# Redesigning a nanobody against a hydrogenase maturation protease, one variant at a time

What stands out at this site is an arginine on a helix: in the starting model, five different nanobody residues touch it. The target is a hydrogenase maturation protease from Alphaproteobacteria, an enzyme family that trims hydrogenase precursors. Both the structures and the verdicts on binding below were computed, never measured at the bench.

Target sequence: MSISGPKAAPSSPPRILVLGYGNPGRQDDGLGPAAAAGINGLGWPNITAYDNYQLNIEDALDVAEHDIVWFVDSAKAGPSPYDVRDLSAAPSIEFTSHIMRPEAILAIARQYYGKSPQAFLLAIRGYQFEFVEELTTGAVENLRVALSMLTAKIRALCQPAAQ

Starting nanobody: QVQLQESGGGLVQAGGSLRLSCAVSGITTSDWLLYWYRQAPGKQRELVAIITPRGVTIYADSAKGRFTISRDNTKNTVYLQMDNLKPEDTAVYYCNAEYEGDHYWGQGTQVTVSS

Modelled complex:
């Protein structure tokens, strides 16, 4: 049986986009933006991290310029502290909703820029979504755990192969 | 070996201020996430604040507006400035350093706020 060796590591670390979205003025809906701020706070040069209230068509250009993309949002239900799933581009681009989803952004990146980066959705569990600019204590703890996980994954990808 | 030592706790009247320090030895913390936690009598330990390597800060709602986390990488130290203290802030305060999922804890410093 032939065992192929590990794929040669690139000479530079992968370009990683972390795009957090949500409304910081709606309490735990600020988890995506807070996560993007936390990752930006690592200060690593191969990482682009920014936030928006919502995803926009223009984000597809940034998505297309990176090797790995993390979309970060809040979740009103589901597992605590967070859930991670792999994303695939939507089979077609549909504009029947006023809300742009990550799969649509990926489809635009594929169709108009010819790029299909590896992509993930990190959904951080929130608990209250009132009109206040703060995060609940439970949401901050979930954010901490999510940042620890994401930081560890990014660090592992940014280390070159040992010489 | 990694060691964390908190200091600066004590007894203070409501409305007063304290500055906690946590000296970290055995490693350089410049690339680590740093935290303050607290545990009041009979309650679970709760996260108070997070600070990233580049100084981005995130606060739990109980701390926002009154507490300030900061770090001094040249001294390998994390701080918690606590202003407008309330009796509800009475707790043992712990610093924590995290690298790739491993957590290192101090032994804590007592803060007591009298009315």
């Amino acid at each position: 049986m032939s065992i192929s060796g590990p794929k040669a590591a690139p000479s530079s670390p992968p370009r990683i986009l972390v795009l957090g979205y949500g409304n910081p003025g709606r309490q735990d809906d600020g988890l995506g933006p807070a996560a993007a701020a936390g990752i930006n706070g690592l200060g690593w040069p191969n990482i682009t991290a920014y936030d928006n209230y919502q995803l926009n068509i223009e984000d597809a250009l940034d998505v297309a310029e990176h090797d790995i993309v993390w979309f970060v949002d809040s979740a009103k239900a589901g597992p605590s502290p967070y859930d991670v799933r792999d994303l695939s581009a939507a089979p077609s681009i549909e504009f029947t909703s006023h809300i742009m989803r990550p799969e649509a952004i990926l489809a635009i990146a594929r169709q108009y820029y010819g790029k299909s980066p590896q992509a993930f959705l990190l959904a951080i569990r929130g608990y209250q979504f009132e009109f206040v600019e703060e995060l609940t204590t439970g949401a901050v703890e979930n954010l901490r755990v999510a940042l620890s996980m994401l930081t560890a994954k990014i660090r592992a990808l940014c280390q070159p192969a040992a010489q | 070996q990694v060691q964390l030592q908190e200091s600066g706790g004590g007894l203070v009247q409501a409305g007063g201020s304290l500055r906690l320090s946590c000296a970290v030895s055995g490693i350089t913390t410049s690339d680590w996430l740093l935290y303050w936690y607290r545990q009041a009598p009979g309650k679970q330990r709760e996260l108070v604040a997070i600070i990233t390597p580049r100084g981005v800060t995130i606060y739990a709602d109980s701390a926002k507006g009154r507490f300030t986390i900061s770090r001094d990488n040249t001294k390998n130290t994390v701080y918690l400035q606590m202003d407008n203290l309330k009796p509800e802030d009475t707790a043992v305060y712990y610093c924590n350093a995290e690298y790739e999922g491993d957590h290192y804890w101090g032994q804590g410093t007592q803060v007591t706020v009298s009315s």

Numbering simply runs along each chain as shown, so it won't match standard antibody schemes. The arginine is the target's Arg144. In the starting model, the binder's Tyr35, Leu47 and Ile50 lay against it, while Tyr37 and His103 hydrogen-bonded to it. CDR2 ran along a second target helix, past Ala37, Gly38 and Gly41 to Leu42, then onto the loop at Gly43. In CDR3, Glu98 met the target's Ser148 and Glu100 paired with Arg155. Framework Asp61 contacted the loop at Glu134 to Thr136.

Each variant was built on the incumbent, meaning the best design so far, and compared with it.

## V56L

Val56 is in CDR2, where it rested against the target's Ala37 and Gly41. This change swapped it for leucine, a slightly larger hydrophobic residue.

Carrying V56L, the binder was predicted to attach to the target far less firmly, so the incumbent stayed. The model found no dependable placement for Leu56, so there are no new contacts to read. Crowding is a plausible reason, since leucine is bulkier and its neighbors here are small.

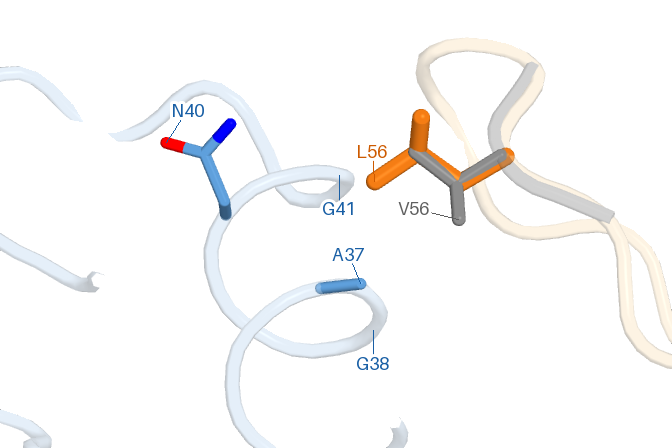
V56L laid onto the earlier design's pose near the target's Ala37, Gly38, Asn40 and Gly41, with the old side chain gray, the new one orange and target residues blue. Dashes in these pictures mark polar contacts in a single prediction; some don't hold up in repeat predictions, and the text doesn't count them.

## R54Y with E100W

Arg54 in CDR2 shared a backbone-to-backbone hydrogen bond with Gly41 and lay along Gly41, Leu42 and Gly43. Glu100 in CDR3 formed a salt bridge with the target's Arg155. Both became aromatic in this variant.

Predicted affinity decreased sharply relative to the incumbent, which was kept. Neither new side chain settled into a trustworthy position. E100W removed the negative charge facing Arg155, which probably hurt, but the pair can't be separated here.

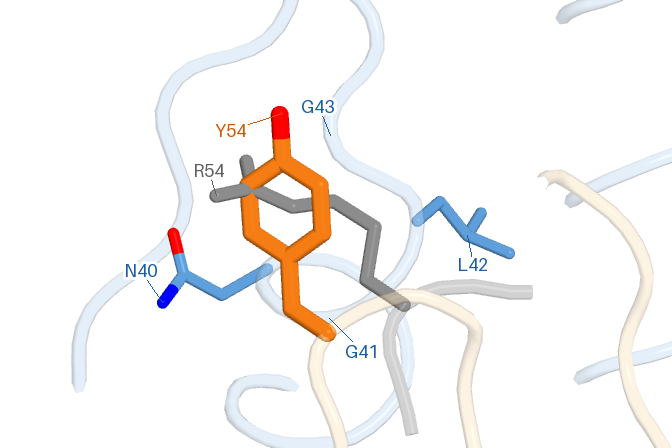
R54Y beside the target's Asn40, Gly41, Leu42 and Gly43.

## R54L with Y59N

This variant put leucine at position 54, where Arg54 had the Gly41 to Gly43 contacts just described. It also replaced Tyr59, a CDR2 residue that only grazed the target's Val140, with asparagine.

For the binder in complex with the target, the pair was predicted to be an affinity-enhancing change, and both changes were carried forward. Leu54 kept every contact Arg54 had made, including the backbone hydrogen bond. Asn59 brushed Leu135 and Val140. Elsewhere, Ile50 gained contact with Val140, and Lys64 lost its hydrogen bond to the backbone of Glu133. A hydrophobic side chain may suit Leu42 better, but the contacts don't show which change helped.

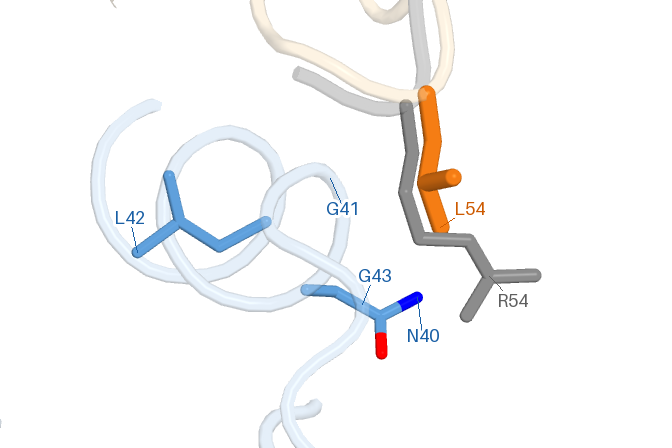
R54L beside the target's Asn40, Gly41, Leu42 and Gly43.

## I50E

Ile50 in CDR2 touched both Val140 and Arg144 on the target. The change to glutamate put a negative charge there.

Computed affinity following I50E turned out far lower, and the incumbent stood. Glu50 had no reliable pose. An acid might have been expected to like Arg144, but any such attraction evidently didn't make up for the loss of a hydrophobic side chain beside Val140.

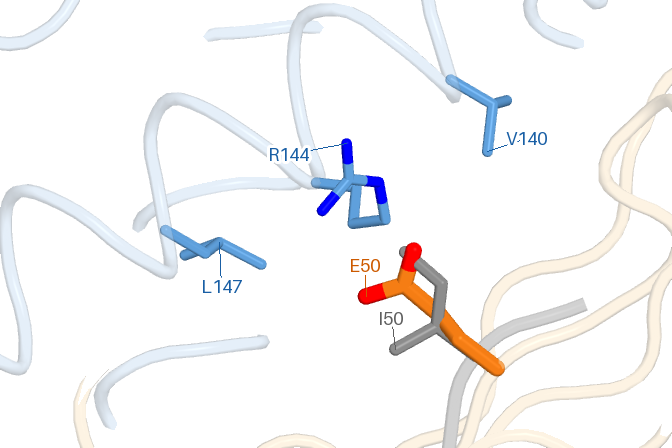
I50E laid onto the earlier design's pose near the target's Val140, Arg144 and Leu147.

## Y35W with P53Q

Tyr35 in CDR1 lay against Arg144, and Pro53 in CDR2 sat on Leu42. The variant gave the first a larger aromatic ring and the second a longer, polar side chain.

Carrying both changes, the binder was expected to hold the target much less firmly, so neither was kept. Trp35 still rested on Arg144, while Gln53 made only light contact with Gly41, Leu42 and Gly43. Tyr37 gained a hydrogen bond to Glu141 and Glu98 settled against Ser148, but Glu100 lost Arg155 altogether. Swapping a compact nonpolar residue for a polar one beside Leu42 likely contributed, though the pair leaves this open.

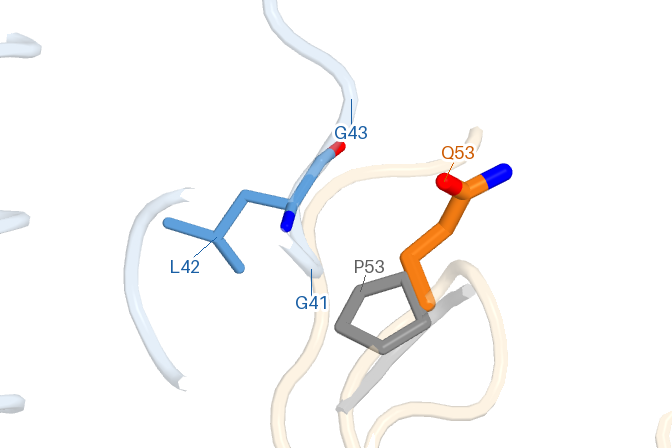
P53Q beside the target's Gly41, Leu42 and Gly43.

## V56L with E100D

Here leucine was tried at position 56 on the newer background, again replacing the valine that touched Ala37 and Gly41. Alongside it, Glu100, the partner of Arg155, was shortened to aspartate.

Modelled affinity for this variant decreased markedly relative to the incumbent, which remained in place. This time Leu56 was placed with confidence, against the same Ala37 and Gly41. Asp100 kept the salt bridge but lost the broader contact with Arg155, as its shorter side chain might suggest. Ala60 and Asp61 each lost a contact with Thr137. The listed contacts don't account for so large a drop.

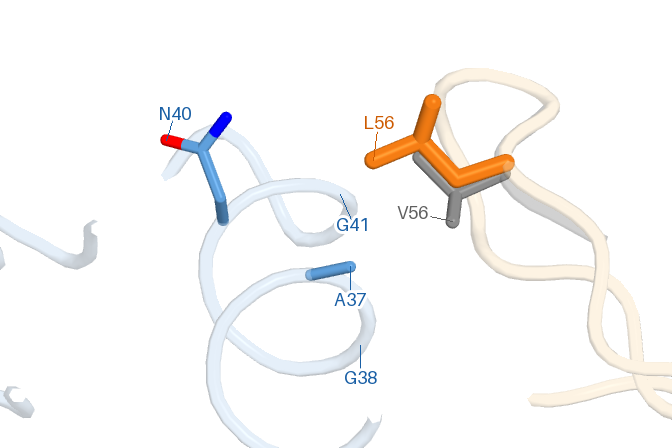
V56L beside the target's Ala37, Gly38, Asn40 and Gly41.

## L54K

Leu54, inherited from the earlier variant, held the backbone hydrogen bond with Gly41 and covered Gly41, Leu42 and Gly43. The change to lysine restored a positive charge at this position.

For the binder in complex with the target, L54K was predicted to be an affinity-neutral change, and the incumbent kept leucine. Lys54 preserved the backbone hydrogen bond and its contacts with the two glycines, but lost Leu42. Asp61 also gave up its hydrogen bond to the backbone of Thr137. Lysine's long, flexible chain can probably lie along this surface much as leucine does.

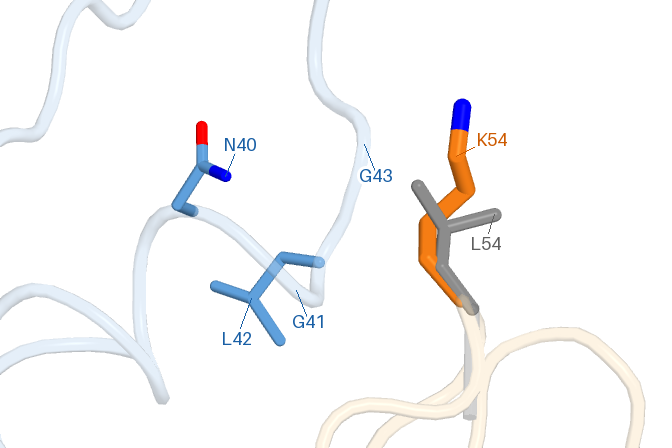
L54K beside the target's Asn40, Gly41, Leu42 and Gly43.

## T52S

Thr52 in CDR2 touched Gly38 and Gly41, and its side chain hydrogen-bonded to the backbone of Gly41. Serine keeps the hydroxyl but drops a methyl group.

Predicted affinity following T52S turned out lower, and threonine was retained. Ser52 kept the hydrogen bond and its contact with Gly41, but no longer reached Gly38. Glu100 also lost its contacts with Arg155. The missing methyl probably explains the thinner contact at Gly38.

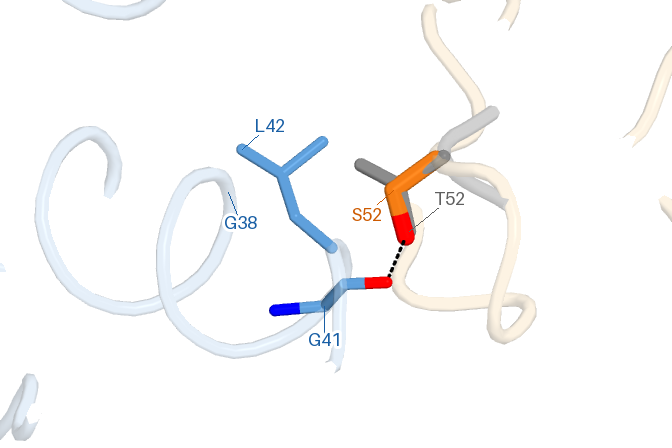
T52S beside the target's Gly38, Gly41 and Leu42.

## L54F with E100T

Leu54 still spanned Gly41 to Gly43, and Glu100 still paired with Arg155. This variant placed a phenylalanine at the first position and an uncharged threonine at the second.

Carrying the two changes, the binder was predicted to attach far less firmly, and the incumbent went on unchanged. Neither Phe54 nor Thr100 had a pose worth interpreting. Threonine can't form the salt bridge to Arg155, which may be part of the loss, but phenylalanine's share is unknown.

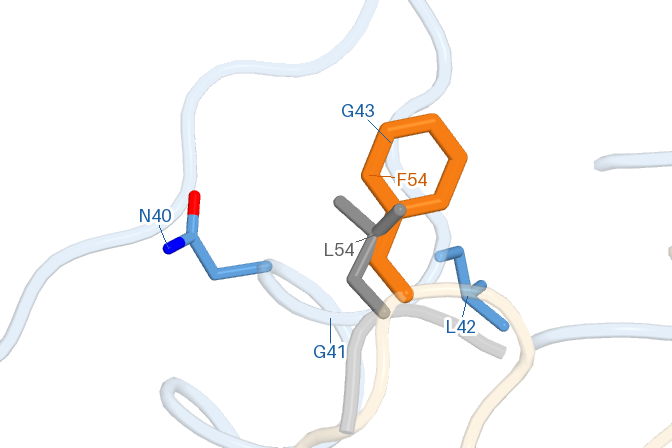
L54F beside the target's Asn40, Gly41, Leu42 and Gly43.

## T52S with P53H

The serine change at position 52, where threonine met Gly38 and Gly41, was combined here with histidine in place of Pro53, the residue resting on Leu42.

Computed affinity for this variant decreased heavily relative to the incumbent, and neither change was adopted. Both side chains lacked a credible placement. T52S alone had a smaller predicted cost on this same background, so P53H appears to have added to the damage. A more polar side chain probably suits Leu42 less well than proline.

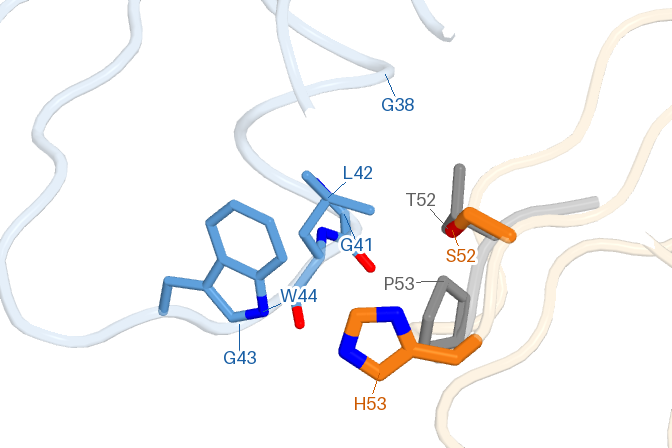
T52S and P53H laid onto the earlier design's pose near the target's Gly38, Gly41, Leu42, Gly43 and Trp44.

## Y35E with I50E

Tyr35 and Ile50 both lay against Arg144, with Ile50 also touching Val140. This variant made both of them glutamate.

For the binder in complex with the target, the double variant was predicted to be a strongly affinity-reducing change, so the incumbent stayed. Neither glutamate could be positioned with confidence. I50E alone had already been costly, probably through its poor match to Val140, so this result says little about Y35E.

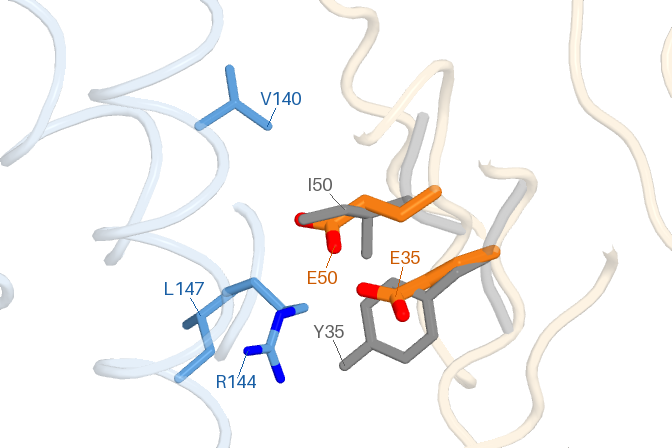
Y35E and I50E laid onto the earlier design's pose near the target's Val140, Arg144 and Leu147.

## I58V with Y99H

Ile58 in CDR2 sat against the target's Val140 and Leu143. Tyr99 in CDR3 only skimmed Arg155. The variant trimmed the first to valine and made the second histidine.

Modelled affinity following the two changes turned out lower, and both were dropped. Val58 touched the same two residues, and His99 skimmed Arg155 just as tyrosine had. Valine's smaller size may have thinned the hydrophobic contact, but the contact list doesn't settle it.

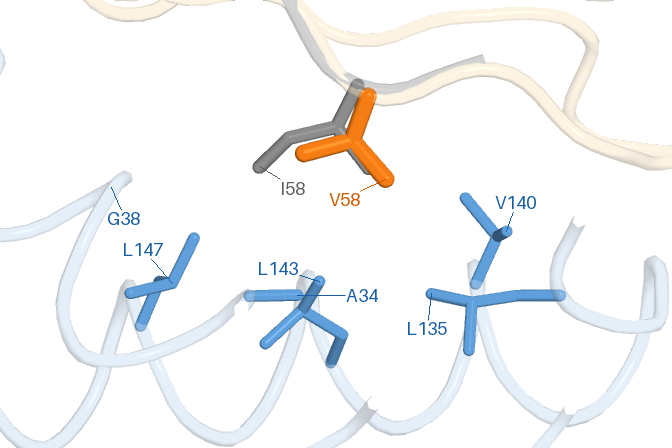
I58V beside the target's Ala34, Gly38, Leu135, Val140, Leu143 and Leu147.

## I50G with E98D

Ile50 again covered Val140 and Arg144, while Glu98 in CDR3 hydrogen-bonded to the target's Ser148. Glycine removed the first side chain, and aspartate shortened the second.

Carrying both changes, the binder was predicted to attach less firmly, so the incumbent held. Gly50 had no lasting contact with the target, whereas Asp98 kept the hydrogen bond to Ser148. Ala60 and Asp61 also lost contacts around Leu135 and Thr137. The missing side chain at position 50 is the likelier culprit, though the pair doesn't prove it.

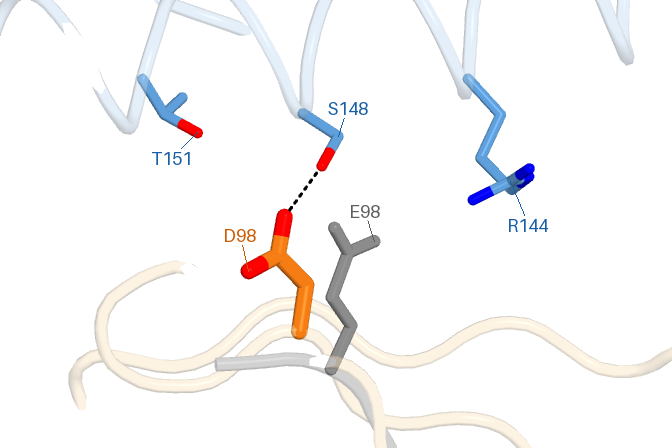
E98D beside the target's Arg144, Ser148 and Thr151.

## I58F

Ile58, touching Val140 and Leu143, was changed on its own to the larger, aromatic phenylalanine.

Predicted affinity for this variant increased relative to the incumbent, and Phe58 was carried forward. It kept Leu143, gave up Val140, and reached Ala34 and Gly38 on the other helix. Asp61 lost its contact with Glu134. The larger hydrophobic side chain probably helped by reaching both helices.

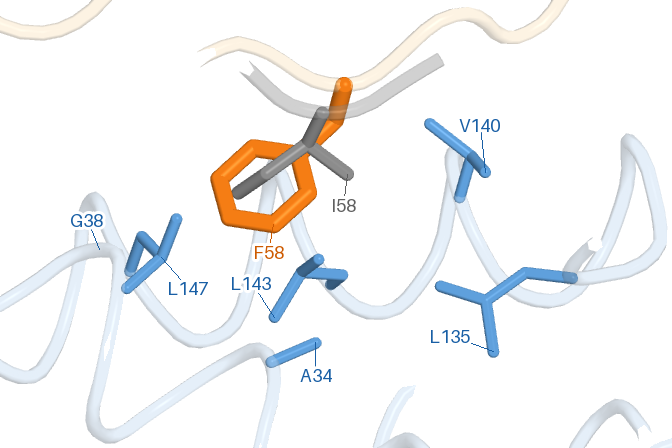
I58F beside the target's Ala34, Gly38, Leu135, Val140, Leu143 and Leu147.

## T29N with F58I

Thr29 in CDR1 had no steady contact with the target. Phe58 touched Ala34, Gly38 and Leu143. The variant made the first asparagine and returned the second to isoleucine.

For the binder in complex with the target, the pair was predicted to be an affinity-enhancing change, and both changes were carried forward. Asn29 still made no steady contact, and Ile58 touched only Leu143. Asp61 gained a hydrogen bond to Gln27 and regained Glu134, while Glu100 lost its contact with Arg155. With Ile58 restored, this design differed from the incumbent before I58F only by T29N, so that change looks favorable in itself. The contacts don't say why.

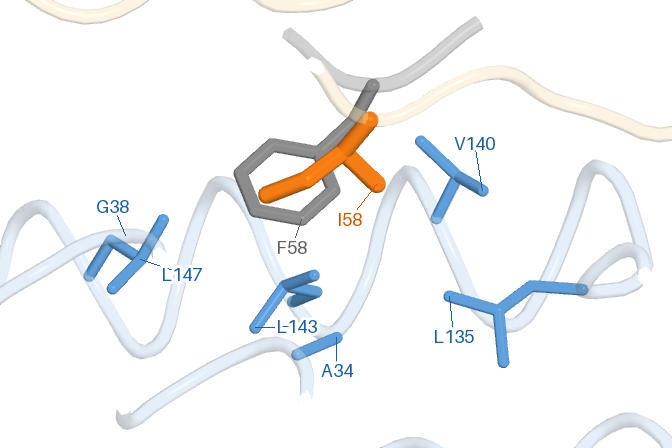
F58I beside the target's Ala34, Gly38, Leu135, Val140, Leu143 and Leu147.

## L33T with T52Q

Leu33 in CDR1 rested on Leu42, and Thr52 had its contacts with Gly38 and Gly41. This variant put a smaller, polar residue at the first position and a longer, polar one at the second.

Computed affinity following the two changes turned out far lower, leaving the incumbent in place. Thr33 barely met Leu42. Gln52 still touched both glycines, but its hydrogen bond moved from the backbone of Gly41 to that of Gly38. Weaker hydrophobic cover on Leu42 is a likely factor, with the two effects unseparated.

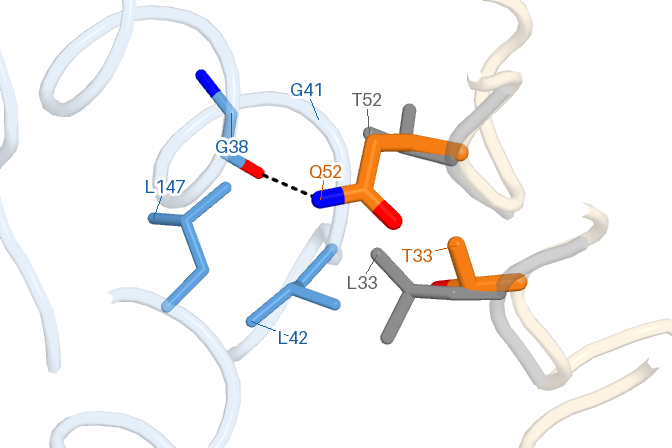
L33T and T52Q beside the target's Gly38, Gly41, Leu42 and Leu147.

## The overall best design

The last incumbent was the overall best. It carried T29N, R54L and Y59N, with isoleucine at position 58 as at the start, and was predicted to bind far better than the starting nanobody.

Final nanobody: QVQLQESGGGLVQAGGSLRLSCAVSGITNSDWLLYWYRQAPGKQRELVAIITPLGVTINADSAKGRFTISRDNTKNTVYLQMDNLKPEDTAVYYCNAEYEGDHYWGQGTQVTVSS

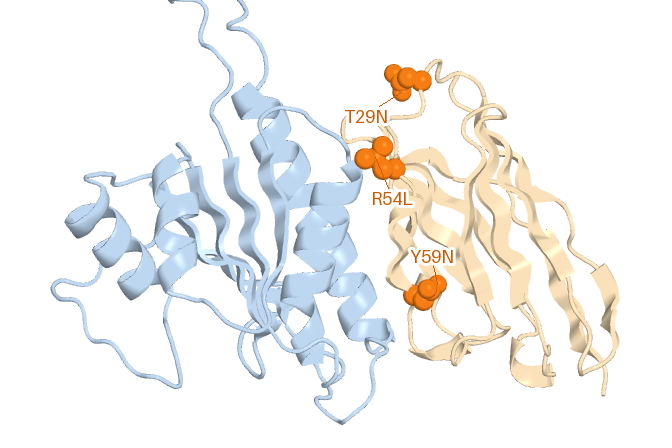
The whole final complex, with the target pale blue, the binder pale orange, and side chains that differ from the start shown as orange spheres.

## What this target wants from a binder

The predictions favor a snug, mostly hydrophobic CDR2. Position 50 needs a hydrophobic side chain against Val140 and Arg144: glutamate was costly by itself, and glycine lost in a pair. Position 56 favors valine beside Ala37 and Gly41, as leucine did badly alone and again in a pair. At 52, threonine is the safest choice, because even serine cost some predicted affinity.

Leu42 seems to want nonpolar cover from Leu33 and Pro53. Polar replacements there all sat in losing pairs, with P53H the best supported as harmful. Position 54 is more forgiving: leucine and lysine came out level, both keeping the backbone hydrogen bond with Gly41. The aromatic swaps there lost, but always alongside a change at Glu100. Position 58 takes isoleucine or phenylalanine, while valine lost in a pair.

Tyr35 is best left on Arg144, though its replacements were never tested alone. Keeping Glu100 is prudent for the same reason, even though its link to Arg155 is absent from the final model's contacts. T29N is a reminder that a residue without steady contact can still shift a prediction for reasons the contacts don't reveal.